Client: How does this minibinder sit on the phosphatase NudJ from Pseudomonadota?

Target: MIWTPHVTVAAVAEENGRFLLVEEVVDGRRCFNQPAGHWDPGETLLEAVTRETLEETGHFFRPEYLTGIYHWEYPAKNLTYLRFAFGGHLGTRDTSRALDAGIIGPVWLTPEEMAAREGEMRSVMVQRCMADYRAGQRYPLELLHMV

Starting design: MRYENVDFDDPESFAEFLLSIFLRMERRRGKSKEFDPERAREFIEKLYREYFGDDYEEFLEVLRRLF

Folding the sequences together gives this model.
Amino acid sequence: MIWTPHVTVAAVAEENGRFLLVEEVVDGRRCFNQPAGHWDPGETLLEAVTRETLEETGHFFRPEYLTGIYHWEYPAKNLTYLRFAFGGHLGTRDTSRALDAGIIGPVWLTPEEMAAREGEMRSVMVQRCMADYRAGQRYPLELLHMV
Amino acid sequence: MRYENVDFDDPESFAEFLLSIFLRMERRRGKSKEFDPERAREFIEKLYREYFGDDYEEFLEVLRRLF
Repeated sequence: MIWTPHVTVAAVAEENGRFLLVEEVVDGRRCFNQPAGHWDPGETLLEAVTRETLEETGHFFRPEYLTGIYHWEYPAKNLTYLRFAFGGHLGTRDTSRALDAGIIGPVWLTPEEMAAREGEMRSVMVQRCMADYRAGQRYPLELLHMV
Repeated sequence: MRYENVDFDDPESFAEFLLSIFLRMERRRGKSKEFDPERAREFIEKLYREYFGDDYEEFLEVLRRLF
């Protein structure tokens, strides 16, 4: 049996000092996350982050750089996550398609609002990805290769 | 699909990227029926038009080559 982590992608998007988050229901509890989800077989990481953002918010997301790559251990569930967080720009929002199950909708929060609602964030990665983005942490997409 | 070949400023590259996204979203929603080119075109057209604006007729020629 081969152990594997949960490899995920996330979009970090800011407009006018506010960050795009998704309000979702997980195990009956409402929480906030970046637009995010698992990397699926057959897609690139760029395709994954654009797809997840469309499915969860209706926004097109153009990934332009990596904000960071985050290893997180979820102690309560004994799960390991490896998150590829991308910074970039949002495009057209499509409201004609239904959002994914469990998604309440997009929410725009300031860093101050996110700090005040820290207990409502899905994981510590949400605040960390936003903080690193604000600190100007960027890595070129040329880091990613398919060989 | 290669990471190095994705160019969001190139009409054909952008259209190919969007087509890949559309097909994946359709499969995830349990729509395993035959590919519907008109729905794919409508999805791509809507996003491209909002993103590239006035060069839309050139984009239609790119779309034609994809289908």

Consultant: All structures and binding effects here are computed and would need experimental confirmation. The binder's first helix lays F17, I21 and M25 along the target helix spanning L45 to E55. Its second helix covers target F60, and its opening loop rests Y3 beside target L45.

Client: Binder F17 packs against target L46, E47, T50 and F60. Can you tell me whether F17E improves affinity?

Consultant: No, predicted affinity drops. Glutamate keeps only target E47, probably trading hydrophobic packing for charge repulsion.

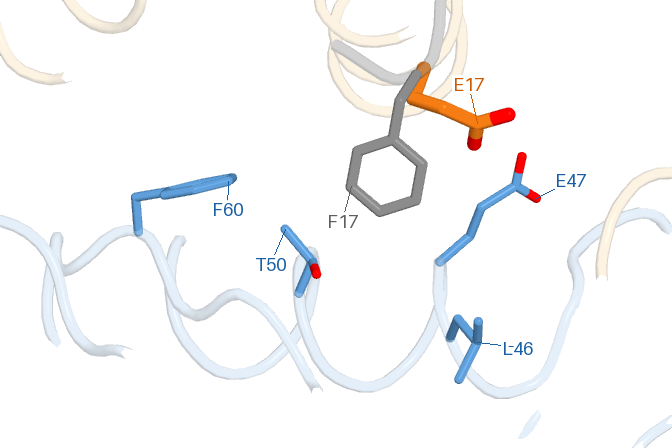
F17E near target L46, E47, T50 and F60, with the old side chain gray, the new one orange and target residues blue. In every panel, a dashed line is a polar contact in that particular model; the text follows the consensus of the predictions, so the two can differ.

Client: Binder E50 touches target T92, and Y51 touches target F60. E50D+Y51F: good idea or bad?

Consultant: Bad idea; modelled binding drops. D50 hydrogen-bonds to target T92 and F51 adds target R62, so the contacts don't explain the loss.

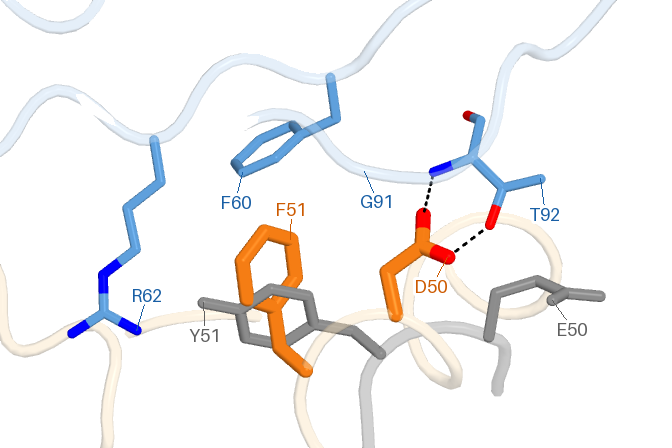
E50D+Y51F near target F60, R62, G91 and T92.

Client: Binder I21 lies against target E47, T50 and R51. Does I21K disrupt association?

Consultant: Yes, predicted association is severely disrupted, and no reliable placement emerges. Burying a positive charge beside target R51 is probably costly.

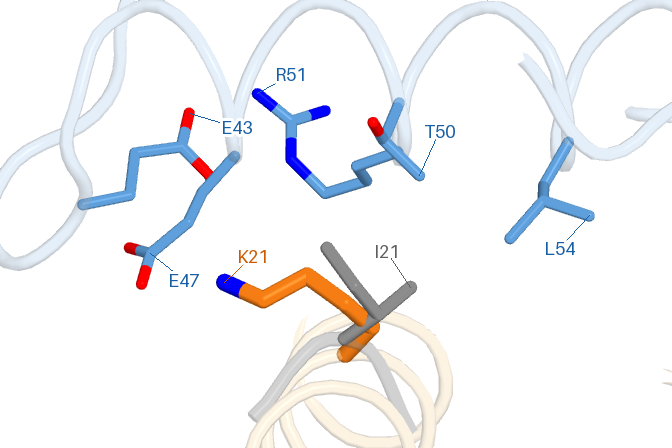
I21K near target E47, T50 and R51.

Client: Binder Y3 contacts target T44 to L46 and L144 to M146, while D9, R29 and E50 sit by target R62, R97 and T92, respectively. Does Y3F+D9P+R29A+E50D make a weaker binder?

Consultant: Yes, far weaker by prediction, with no dependable pose. Phenylalanine lacks the hydroxyl that likely bonds to target L45's backbone, but any of these changes could contribute.

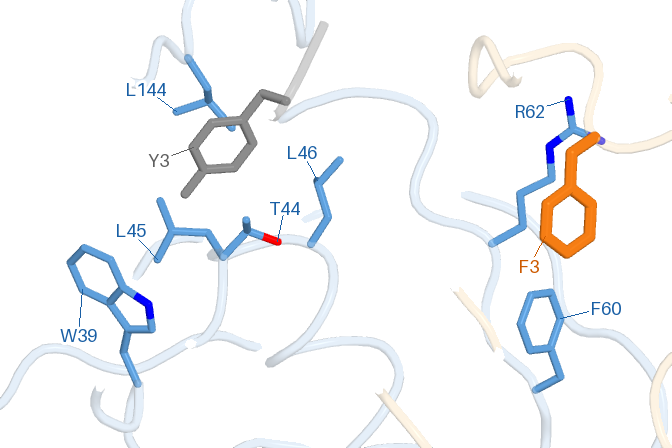
Y3F laid onto the earlier pose, near target T44, L45, L46 and L144.

Client: Binder R2 grazes target M146, and K46 pairs with target D94. Would R2L+K46R be a step backward?

Consultant: No, the prediction is more like standing still, so neither is kept. Arginine preserves the salt bridge, and L2 gives up only a marginal contact.

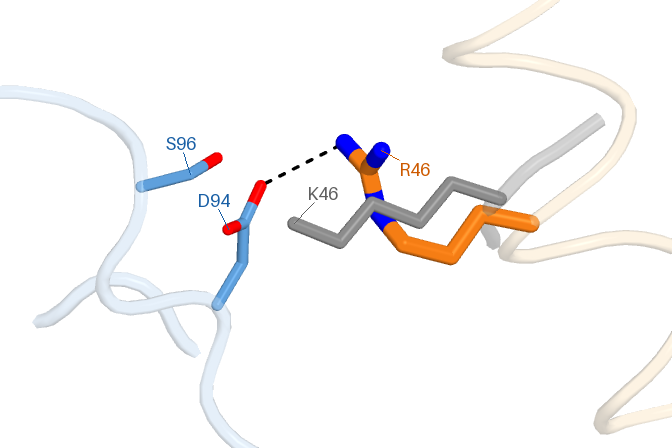
K46R near target D94 and S96.

Client: Binder E4 brushes target L144 and H145. Does E4D improve affinity?

Consultant: No, computed affinity is steady, and E4 stays. Aspartate offers the same charge and the same faint contacts.

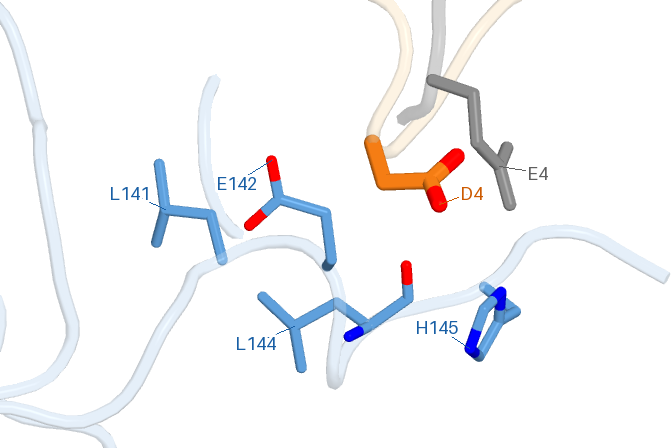
E4D near target L144 and H145.

Client: Binder Y51 rests on target F60. Is Y51L a good idea or a bad one?

Consultant: Bad; predicted binding drops. Leucine still meets target F60, perhaps less snugly than a ring, and binder D9 loses its salt bridge to target R62.

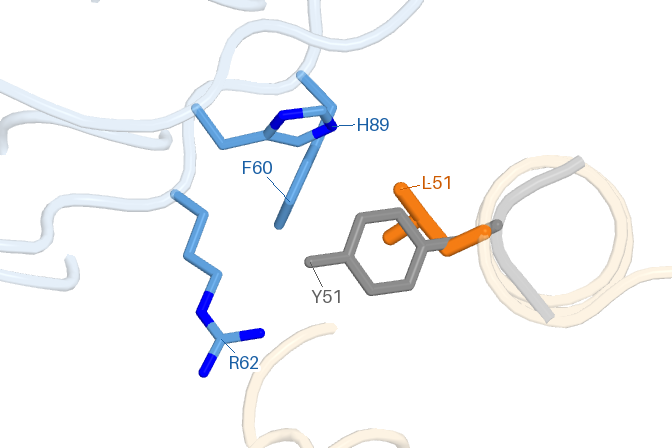
Y51L near target F60, R62 and H89.

Client: Binder L18 and Y51 both touch target F60. Does L18A+Y51F disrupt association?

Consultant: No, modelled association is promoted, making this the best design so far. A18 loses steady contact, while F51 spreads across target F60, R62, L90 and G91. Since Y51F fares worse alongside E50D, the smaller alanine may let the ring settle, though neither change appears alone.

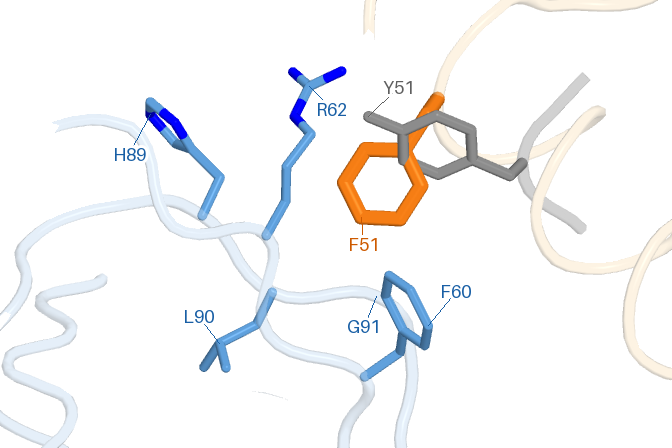
Y51F near target F60, R62, L90 and G91.

Client: Binder E26 forms a salt bridge with target R97. Does adding E26K weaken binding?

Consultant: Yes, it is predicted to be weaker. Lysine finds no steady partner, so the lost charge pairing is the likely cause.

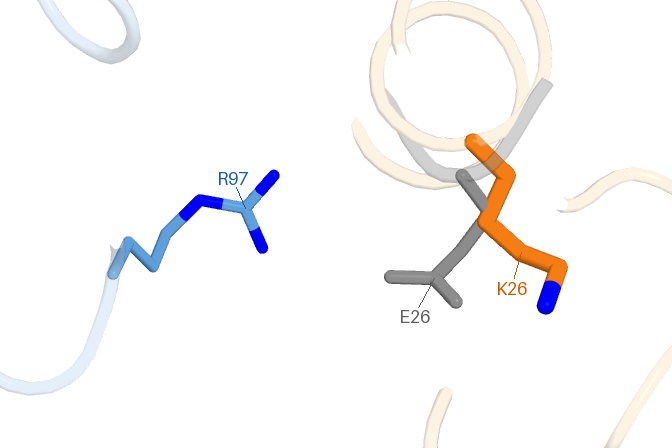
E26K near target R97.

Client: Binder R2 bonds to target M146, R28 to target D40 and E55, and E50 to target T92, while F51 covers the patch around target F60. Would R2Q+R28P+E50R+F51Y be a step backward?

Consultant: Yes, computed binding worsens. Y51 holds the patch and R50 reaches target R93 and D94, but Q2 and P28 lose contact. Proline is a plausible culprit, removing salt bridges and tending to break helices.

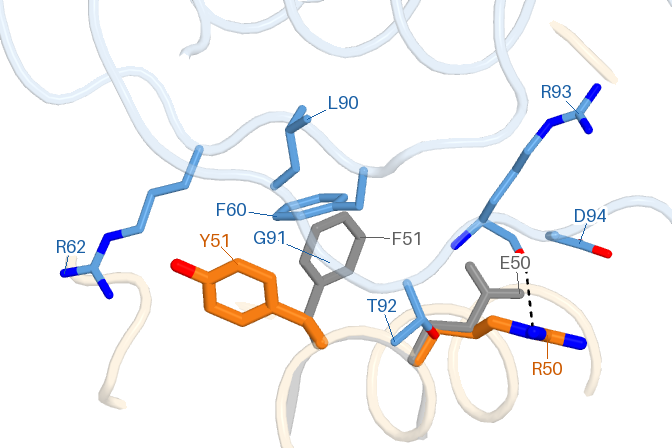
E50R+F51Y near target F60, T92, R93 and D94, with the old binder laid onto the new pose.

Client: Binder F22 has no steady target contact, and F51 touches target F60, R62, L90 and G91. Does F22W+F51I improve affinity?

Consultant: No, predicted affinity drops sharply. I51 retains only target F60, and W22 just grazes target R97. As with leucine, losing the ring probably hurts, though bulky tryptophan could also strain the binder.

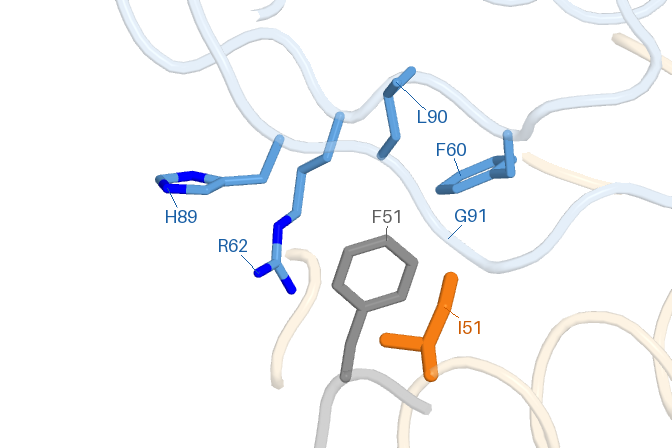
F51I near target F60, R62, L90 and G91.

Client: Binder R29 sits close to target R97. R29H: good idea or bad?

Consultant: Good idea; predicted affinity rises, and it joins the best design so far. Histidine hydrogen-bonds to target E55 and packs against target R97. Being mostly neutral, it likely also relieves repulsion between the arginines.

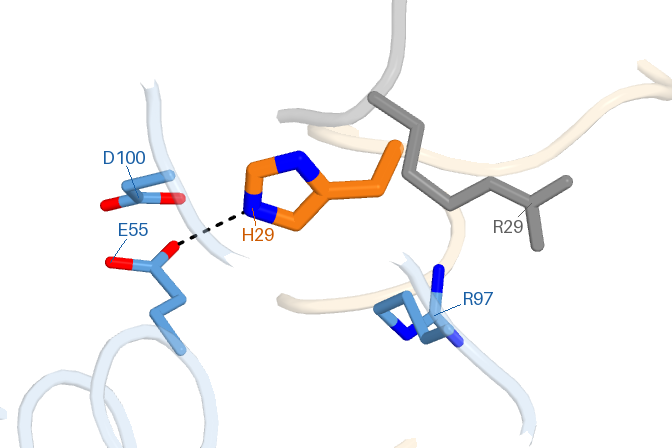
R29H near target E55, R97 and D100.

Client: Binder H29 hydrogen-bonds to target E55, and E50 to target T92. Does H29D+E50H disrupt association?

Consultant: Yes, modelled association is badly disrupted. D29 pairs with target R97, and H50 shifts to the backbone of target F60 and G91. These gains apparently cannot replace the old bonds, and aspartate may also repel target E55.

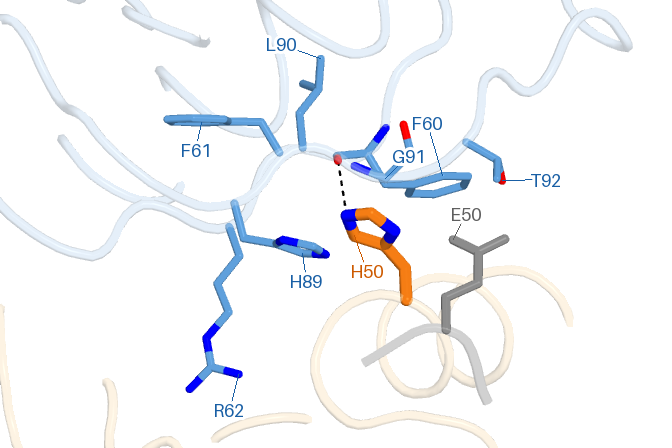
E50H near target F60, G91 and T92.

Client: Binder Y3 nestles between the target stretches around L45 and H145, and L47 touches target F60. Does Y3D+L47F make a weaker binder?

Consultant: Yes, much weaker in the prediction. F47 adds target L54, but D3 has no steady contact. Losing tyrosine's broad packing and backbone hydrogen bond probably dominates.

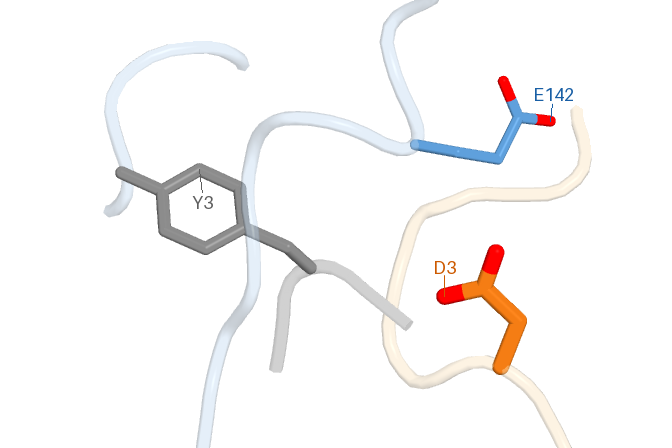
Y3D with target E142, the old binder laid onto the new pose.

Client: Binder M1 grazes target M146, and R2 packs against it. R24 engages target G42, E43 and E47, and E50 bonds to target T92. Would M1Y+R2S+R24E+E50R be a step backward?

Consultant: Yes, computed binding worsens greatly. Y1 and S2 make only glancing contacts, R50 lies along target T92 to D94, and E24 faces acidic target D40 and E43. That repulsion is a likely cause, though not isolated.

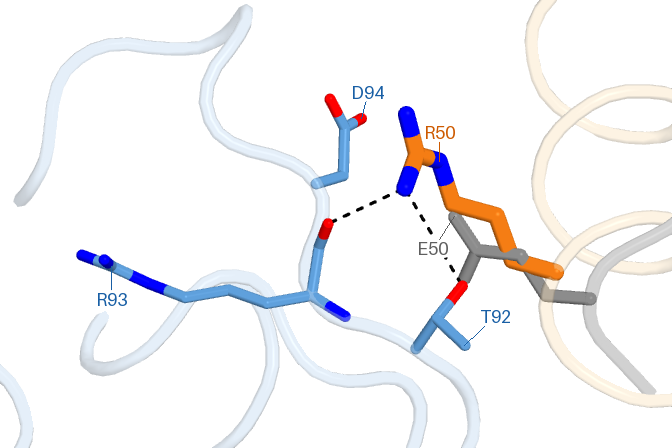
E50R near target T92, R93 and D94, with the old binder laid onto the new pose.

Client: Binder A15 has no steady contact. I21 touches target E47, T50 and F60, M25 touches target L54, E55 and R97, and E50 bonds to target T92. Does A15G+I21V+M25L+E50D improve affinity?

Consultant: Yes, predicted affinity improves, giving a new best design so far. G15 stays off the target, V21 swaps target F60 for target R51, and L25 keeps methionine's partners. D50 adds target G91, and binder K46 now bonds to target T92's backbone. Compact side chains may seat the helices better, but no single change can take the credit.

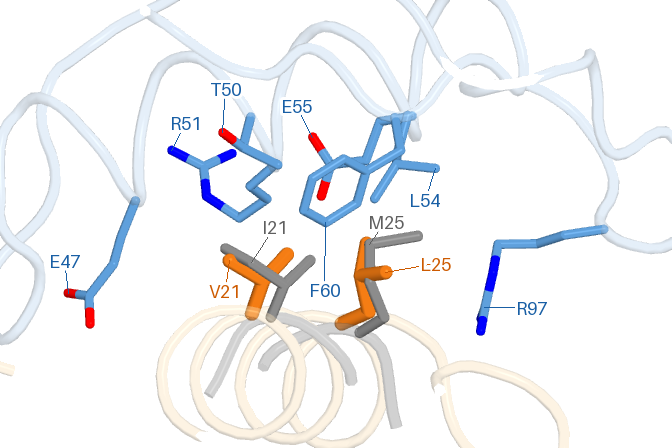
I21V+M25L near target E47, T50, R51, L54 and E55.

Client: Binder L47 leans on target F60. L47V: good idea or bad?

Consultant: Neither, really. Modelled binding holds steady, so L47 stays. Valine still reaches target F60, which apparently suffices.

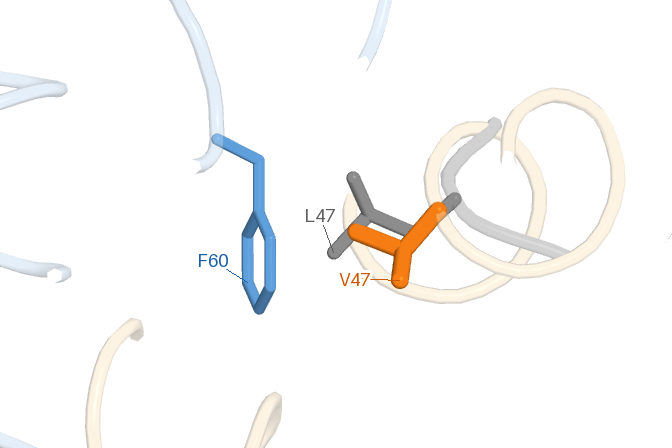
L47V near target F60.

Client: Which design is best overall?

Consultant: The one carrying A15G+L18A+I21V+M25L+R29H+E50D+Y51F. It is predicted to bind far better than the start, with a confidently modelled interface.

Final design: MRYENVDFDDPESFGEFALSVFLRLERRHGKSKEFDPERAREFIEKLYRDFFGDDYEEFLEVLRRLF

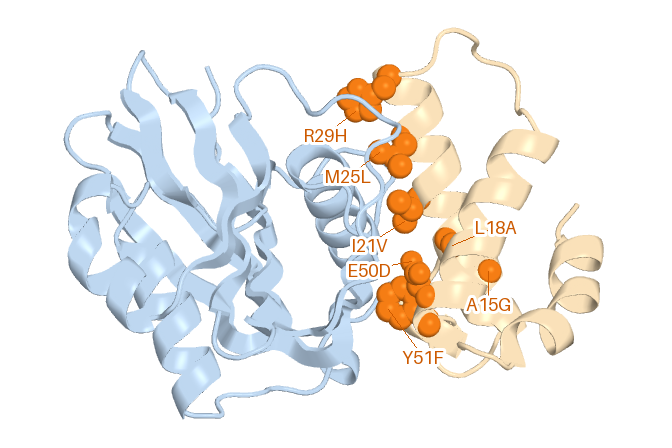
The final complex, with the target pale blue, the binder pale orange and side chains that differ from the start as orange spheres.

Client: What does this target want from a binder?

Consultant: The predictions favor a hydrophobic core: binder F17, V21 and L25 along the target helix, with F14, F43, leucine or valine at 47, and an aromatic ring at 51 around target F60. Phenylalanine there does well when paired with alanine at 18. Binder Y3 appears to anchor the loop.

Around the rim, they favor matched polar partners: binder E26 for target R97, H29 for target E55, and probably D50 for target T92 and arginines at 24 and 28 for target D40, E43 and E55. Conservative swaps at binder 4 and 46 seem to matter little.

They argue against charged side chains at binder 17 or 21, lysine at 26 and aliphatic residues at 51. Less certainly, because these come only in combinations, they disfavor replacing binder Y3, placing acids at 24 or 29, and putting proline at 28.